# Design review: an antibody Fv against a Nitriliruptor DUF952 protein

The starting design is an antibody Fv that sits across a largely acidic face of a DUF952 domain-containing protein from Nitriliruptor. All structures and binding effects here are calculated estimates, which experiments would have to confirm.

Target: MLVEQPVTPILHIAVATEWEAAGSSYAPPAFTEDGFVHCSAPHQIATVADARFAGREDLVVLTIDSTRLTAPVVWEDLADEGQQFPHVYGPIDRTAVLEARPYRPGPDGRFPRPL

Starting design: VH: QVQLTESGPGLVAPSQSLSITCTVSGFPLSSYWMHWVRQPPGKGLEWLVVILTIGITSYNSALKSRLSISKDNSKSQVFLKMNSLQTDDTAMYYCARNESFKYWGQGTTLTVSS VL: DIELTQSPATLSVTPGDSVSLSCRASQSVTNNLHWYQQKSHESPRLLIKYRSTLASGIPSRFSGSGSGTDFTLSINSVETEDFGMYFCQQSRKFLWTFGGGTKLEIK

Backbone model:
Amino acid sequence: MLVEQPVTPILHIAVATEWEAAGSSYAPPAFTEDGFVHCSAPHQIATVADARFAGREDLVVLTIDSTRLTAPVVWEDLADEGQQFPHVYGPIDRTAVLEARPYRPGPDGRFPRPL
Amino acid sequence: QVQLTESGPGLVAPSQSLSITCTVSGFPLSSYWMHWVRQPPGKGLEWLVVILTIGITSYNSALKSRLSISKDNSKSQVFLKMNSLQTDDTAMYYCARNESFKYWGQGTTLTVSS
Amino acid sequence: DIELTQSPATLSVTPGDSVSLSCRASQSVTNNLHWYQQKSHESPRLLIKYRSTLASGIPSRFSGSGSGTDFTLSINSVETEDFGMYFCQQSRKFLWTFGGGTKLEIK
């Protein structure tokens, strides 16, 4: 049964200079190879950051309103791990990005969950 | 349970076309990436093509001019077509799912011989 | 295209030996490197996904390590059921590619 849910943003970890260099839409360099933009739910992103971006201090986390995206958002489990991730099948319009905040490891070397 | 099953013509003459089908069960085809991979006898694996969840495709560039992939989500079927067959297209043809291939079909053998 | 080079081509061992199989990529694949086992007349079987994650149902004597361009599949105390072909595969960049394989055979 359909239950009304609050809109939950999806998150994307970008290299700060690549985000800043983008025009009206953004796609990471890997987009042409992957075929989609990797995104995460808020509860997923710190684990993704620790696994994929350990030690990086040149990142921003983009908070994205998925309802403003023109590209399809598909929740899929390509790794077959029992957990779905939001994948955006197209570039991200800047108007869909609610916030871009510096994102770096805390004192323990682990990425914090952004609020 | 997840199952993938390939079916094809077995023996085909050179210059003809291949049409093989992967029939899937245990998951909705509309939510997964599907691939074709082939293996010539006694040799390694060669990735051929993918069809993404939303229907976007990516082809092995060496074979792109001869390959076509499509799917029918309602029938749970993925189709591979390959034109202008030659004897070196003789191989086992597999379908596989997603990014790391946990699920493979049993394969279907294609022999291209006059 | 990303070329994967596996070495050695053949590795002859006695059951109980521990072994390491190498896969080297022509450019970084980050952690998008997977390992498969294939026995005669069978489909490939996923062993390790994303460099080091053991696939469901695979014995813990298998492990993966490495990063970027250099990857290793390790088998601790080879069992008779482990003989066969081993392939690495990258999923970093289309077109996806497999290594040429390493044959693990009884000495």

Antibody residues are marked HC (heavy chain) or LC (light chain) and numbered sequentially along each chain, not by an antibody scheme. Unmarked residues belong to the target.

CDR-H3 lies along the target's D77–D80 loop, with HC R97 forming a salt bridge to D80. HC W33 rests against F36 and L78, while CDR-H2 covers V74, E76 and Y89. On the light side, LC R92 pairs with the helical residues E33 and D34. Each mutant is made from the working design, the best so far, and compared with it.

## HC N98→I

HC N98, in CDR-H3, lies against L78 and hydrogen-bonds to D80 and the backbone of D77. The predicted binding outlook for isoleucine is strongly negative, and the change is dropped.

The mutant has no reliable placement on the target. Isoleucine's side chain cannot hydrogen-bond, so it probably leaves the loop's polar groups without a partner.

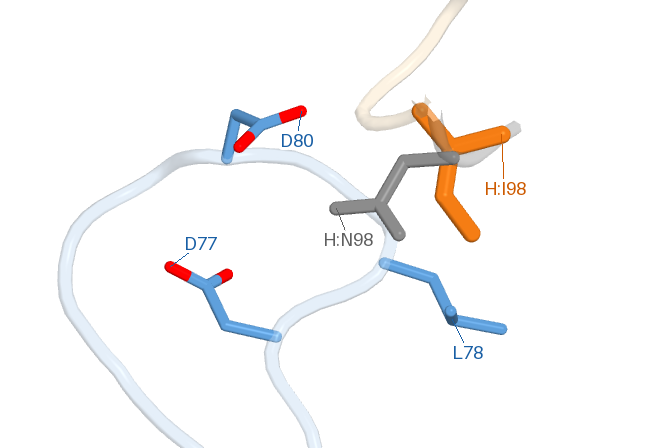
HC N98→I laid onto the earlier design's pose near D77, L78 and D80, with the old side chain gray, the new one orange and target residues blue. These views use one predicted model apiece and draw its polar contacts as dashes; the text goes by what most predictions agree on, which may be fewer bonds.

## LC V29→S

LC V29, in CDR-L1, has no lasting contact with the target. The serine mutant is predicted to bind more avidly and becomes the working design.

Serine only grazes E33. Elsewhere, LC R92 settles against E33, LC K49 gains a salt bridge to E81 but loses its bond to the D80 backbone, and HC E99 lets go of L78. The benefit may be indirect, through the way the light chain sits.

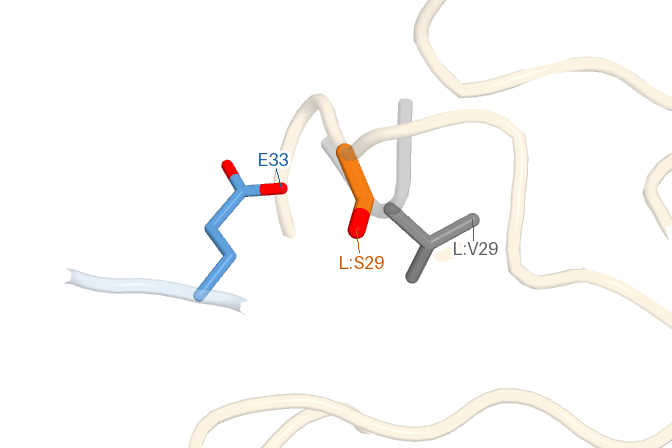
LC V29→S near E33, with the old binder laid onto the new pose.

## HC T53→M and LC F94→H

HC T53, in CDR-H2, touches V74 and hydrogen-bonds to E76. LC F94, in CDR-L3, covers D34, G35 and F36. Carrying both changes, the modelled complex appears far less stable, so neither is kept.

No dependable pose emerges. Methionine removes a hydroxyl and histidine makes a hydrophobic contact more polar; either could be responsible.

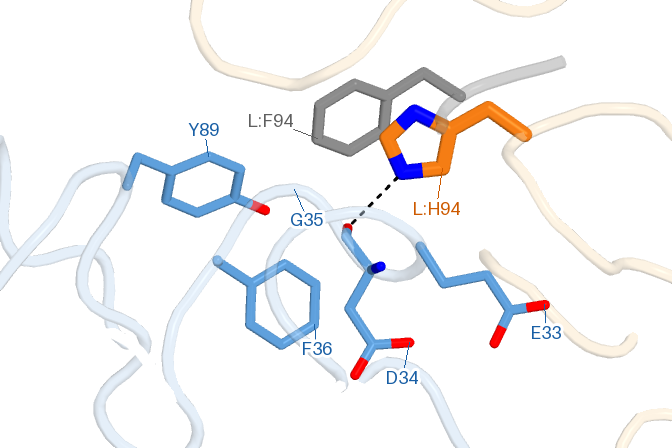
LC F94→H beside E33, D34, G35, F36 and Y89.

## HC L52→I and LC S91→H

HC L52, in CDR-H2, only brushes Y89, and LC S91, in CDR-L3, makes no consistent contact. With both changes, the complex seems more tightly bound in the prediction, and this becomes the working design.

HC I52 now rests against Y89, and HC E99 regains its contact and backbone bond with L78. LC H91 stays clear of the target. Earlier branching of the side chain may suit the Y89 ring, though an indirect contribution from the histidine is also possible.

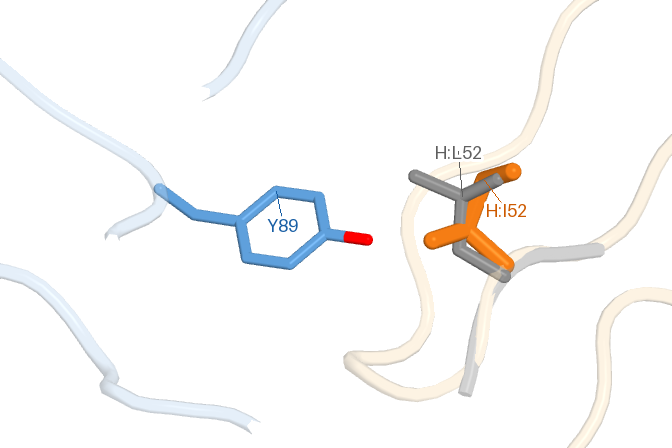
HC L52→I beside Y89.

## LC Y50→H

LC Y50, in CDR-L2, leans on A79. The predicted binding outlook for histidine is about neutral, and tyrosine stays.

The smaller ring hardly reaches A79, while HC T53 moves against E76. The A79 contact seems to contribute little.

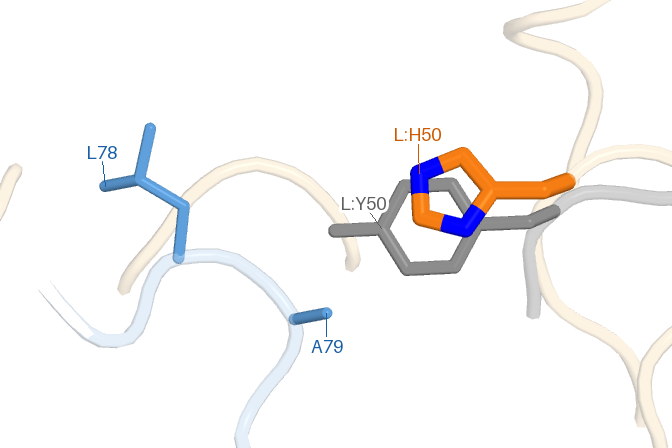
LC Y50→H near L78 and A79.

## HC S100→R

HC S100, in CDR-H3, skims L78 and D80. The arginine mutant is expected to bind less avidly than the working design and is set aside.

Arginine lies against A79 and hydrogen-bonds to its backbone. However, LC K49 and LC Y50 lose their hold on A79, and HC E99 loses its backbone bond to L78. In these surroundings, the long side chain seems to displace more than it adds.

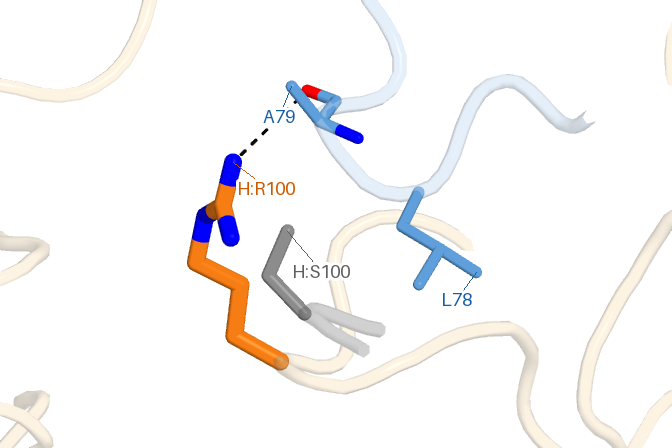
HC S100→R near L78 and A79.

## HC W33→L, HC I54→L and LC R92→E

HC W33, in CDR-H1, touches F36 and L78 and hydrogen-bonds to E76 and Y89. HC I54, in CDR-H2, meets Y89, and LC R92, in CDR-L3, forms a salt bridge with E33. Carrying all three changes, the predicted complex appears much less stable, and they are dropped.

Its pose is uncertain. Losing the broad indole and placing a negative charge near E33 are both plausible causes, but the effects cannot be separated.

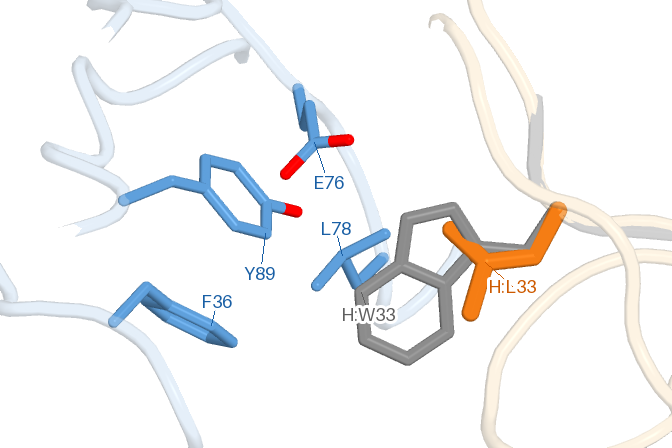
HC W33→L laid onto the earlier design's pose, among F36, E76, L78 and Y89.

## HC N98→Y, HC S100→F and LC R92→T

HC N98 bonds to D77 and D80, HC S100 lightly touches L78 and D80, and LC R92 pairs with E33. With these changes, the modelled complex seems far more loosely bound, and none is kept.

No convincing arrangement is found. Two aromatic rings may crowd the D77–D80 loop, and threonine gives up the salt bridge, so the blame has no single owner.

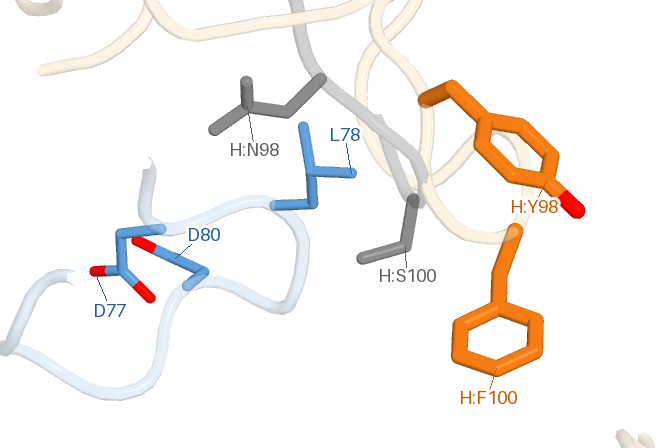
HC N98→Y and HC S100→F near D77, L78 and D80.

## HC E99→H, HC S100→R and LC K49→N

HC E99, in CDR-H3, lies against L78 and shares a backbone bond with it. HC S100 skims L78 and D80. The framework residue LC K49 bonds to the A79 backbone and pairs with E81. The predicted binding outlook for the trio is positive, and it becomes the working design.

HC H99 keeps the side of L78 covered, while HC R100 bonds to the A79 backbone and forms a salt bridge with D80. LC N49 withdraws from the target. HC S31 gains contacts along W75–D77, although others lapse, including the bond from HC W33 to E76.

Arginine alone was unfavorable, so its setting evidently matters. Removing the neighboring glutamate and the lysine that also reached for A79 may free it to meet D80.

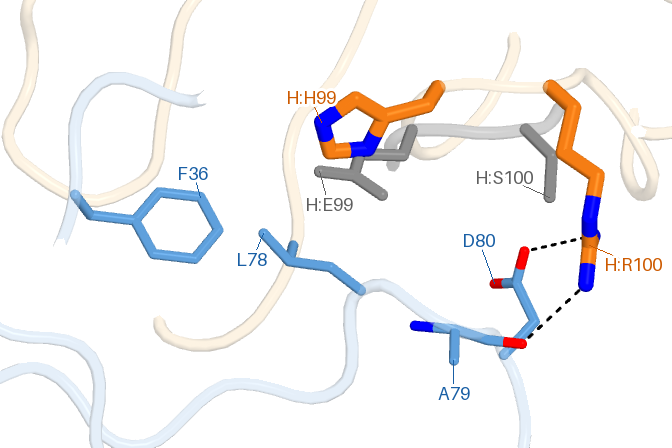
HC S100→R and HC E99→H near F36, L78, A79 and D80.

## HC N98→D

HC N98 now hydrogen-bonds to D80 and the backbones of D77 and L78. The aspartate mutant is predicted to bind far less avidly and is discarded.

It finds no trustworthy pose. Aspartate has nearly the same shape, but lacks the amide's hydrogen-bond donor and brings a negative charge toward D77 and D80. Together with the isoleucine result, this points to a need for the neutral amide.

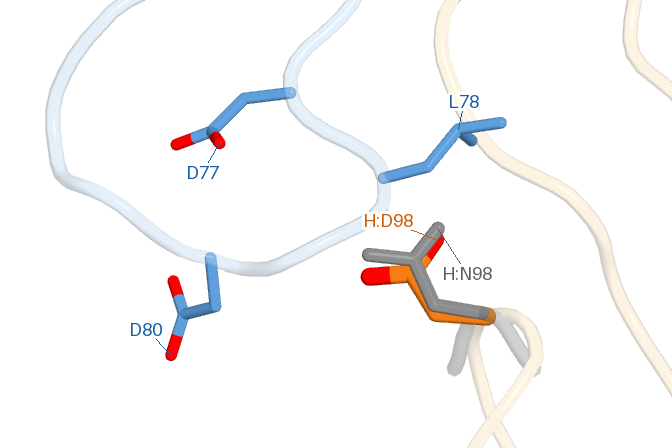
HC N98→D beside D77, L78 and D80.

## HC I54→S

HC I54 rests against Y89. Carrying serine, the computed complex appears much less stable, so isoleucine stays.

Serine leaves Y89 and only brushes V74. HC T53 also loses its hydrogen bond to Y89, and HC W33 regaining E76 does not compensate. The tyrosine ring probably needs a substantial hydrophobic neighbor here.

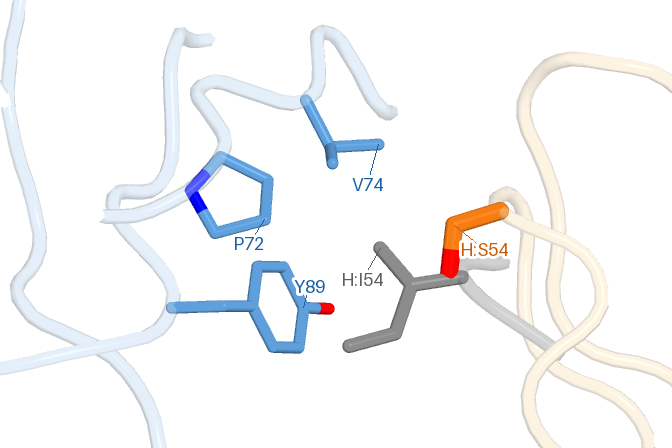
HC I54→S near P72, V74 and Y89.

## LC T30→S

LC T30, in CDR-L1, makes glancing contact with E33. With serine, the modelled complex seems about as tightly bound, and the working design is unchanged.

The contact disappears, suggesting that threonine's methyl group does little at this edge.

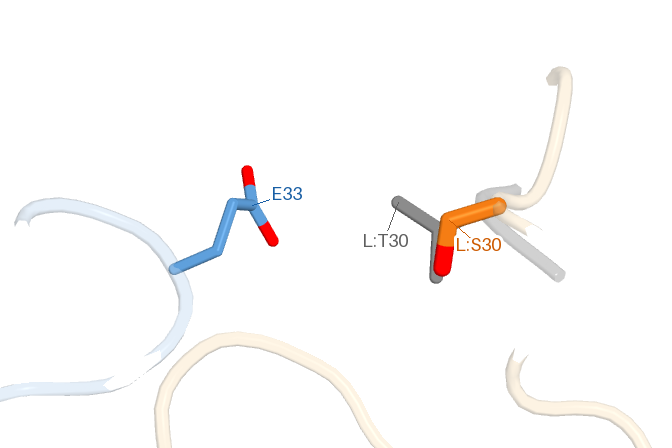
LC T30→S near E33.

## HC Y32→R, HC K102→F and LC R92→L

HC Y32, in CDR-H1, lies against D77 and hydrogen-bonds to it. HC K102, in CDR-H3, grazes D80, and LC R92 pairs with E33. The predicted binding outlook for this set is strongly negative, and it is dropped.

HC R32 scarcely reaches D77 or D80, HC F102 still only grazes D80, and LC L92 touches E33 without a salt bridge. HC S31 loses its hold on W75–D77, while CDR-L1 gains bonds to E33 and D34. The losses probably outweigh these gains, though no single change can be blamed.

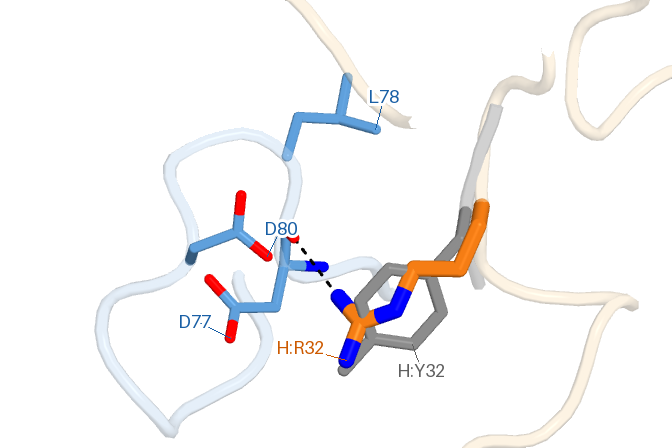
HC Y32→R near D77, L78 and D80.

## HC K102→T

HC K102 has only marginal contact with D80. The threonine mutant is expected to bind less avidly, so lysine remains.

Threonine does touch and hydrogen-bond to D80, and HC I54 gains P72 and V74. However, HC S31 loses W75 and E76, and HC T53 loses its bond to Y89. That shift, or the loss of positive charge near an acidic loop, may cost more than the new contacts return.

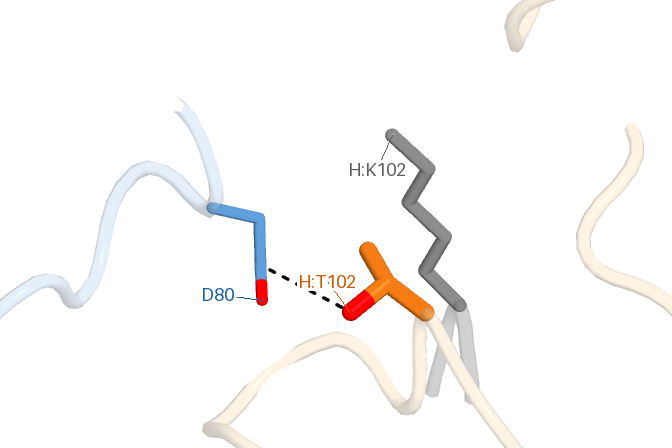
HC K102→T beside D80.

## HC P28→F, HC N98→D and LC R92→Y

HC P28, in CDR-H1, brushes Q84, HC N98 bonds along the D77–D80 loop, and LC R92 pairs with E33. Carrying these changes, the predicted complex appears far less stable, and none is adopted.

The pose is again unresolved. HC N98→D had this effect alone, so little can be learned about the other two.

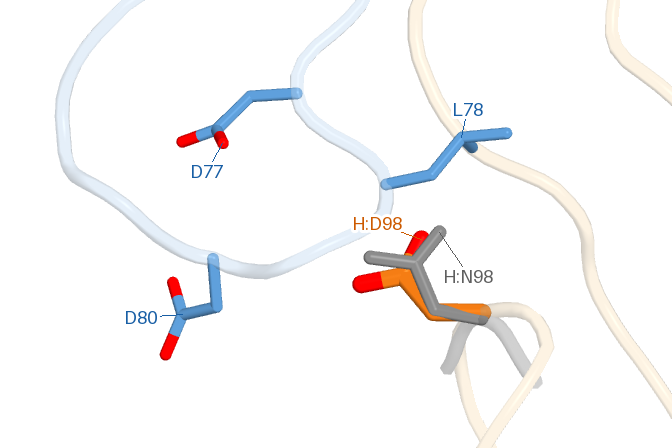
HC N98→D near D77, L78 and D80.

## HC I52→V

HC I52 sits against Y89. With valine, the computed complex seems about as tightly bound, and isoleucine is retained.

Valine preserves the contact. Both residues branch at the beta carbon, and that shape may matter more than isoleucine's extra length.

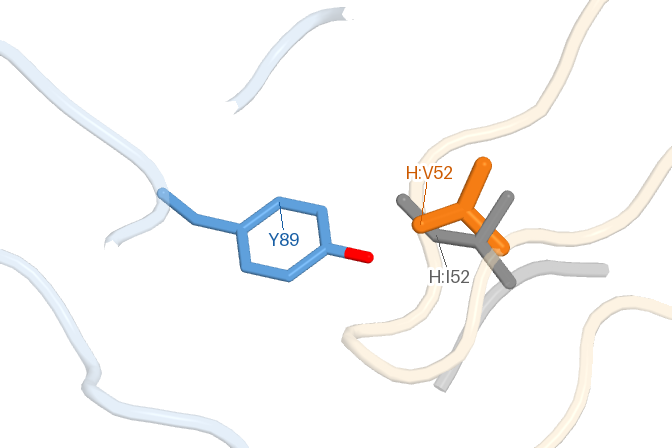
HC I52→V beside Y89.

## The resulting design

The best design carries HC L52→I, HC E99→H, HC S100→R, LC V29→S, LC K49→N and LC S91→H. It is predicted to bind far better than the start, with a confidently modelled interface.

Final design: VH: QVQLTESGPGLVAPSQSLSITCTVSGFPLSSYWMHWVRQPPGKGLEWLVVIITIGITSYNSALKSRLSISKDNSKSQVFLKMNSLQTDDTAMYYCARNHRFKYWGQGTTLTVSS VL: DIELTQSPATLSVTPGDSVSLSCRASQSSTNNLHWYQQKSHESPRLLINYRSTLASGIPSRFSGSGSGTDFTLSINSVETEDFGMYFCQQHRKFLWTFGGGTKLEIK

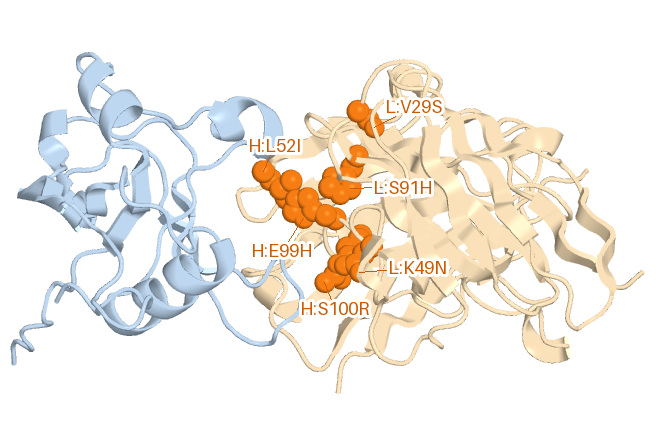
The whole final complex, with the target pale blue, the binder pale orange and side chains that differ from the start as orange spheres.

## What this target wants

The predictions favor hydrogen-bond donors and well-placed positive charge along the D77–D80 loop. The clearest preference is for asparagine at HC 98. HC R97 and HC R100 pair with D80, but the latter is favored only in the package with HC H99 and LC N49. Lysine is preferred to threonine at HC 102.

Around Y89, the predictions favor hydrophobic cover: isoleucine at HC 54, and isoleucine or valine at HC 52. HC W33 spans F36, L78 and Y89, while HC S31, HC Y32 and HC T53 supply hydrogen bonds along W75–D77. LC R92 pairs with E33, and LC F94 covers G35. These supporting residues are sensible to keep, although none is tested alone. LC 30 and LC 50 tolerate the modest changes tried.

The predictions argue against an acidic or purely hydrophobic side chain at HC 98, against shrinking HC 54 to serine, and against gaining a local contact at the expense of the surrounding network.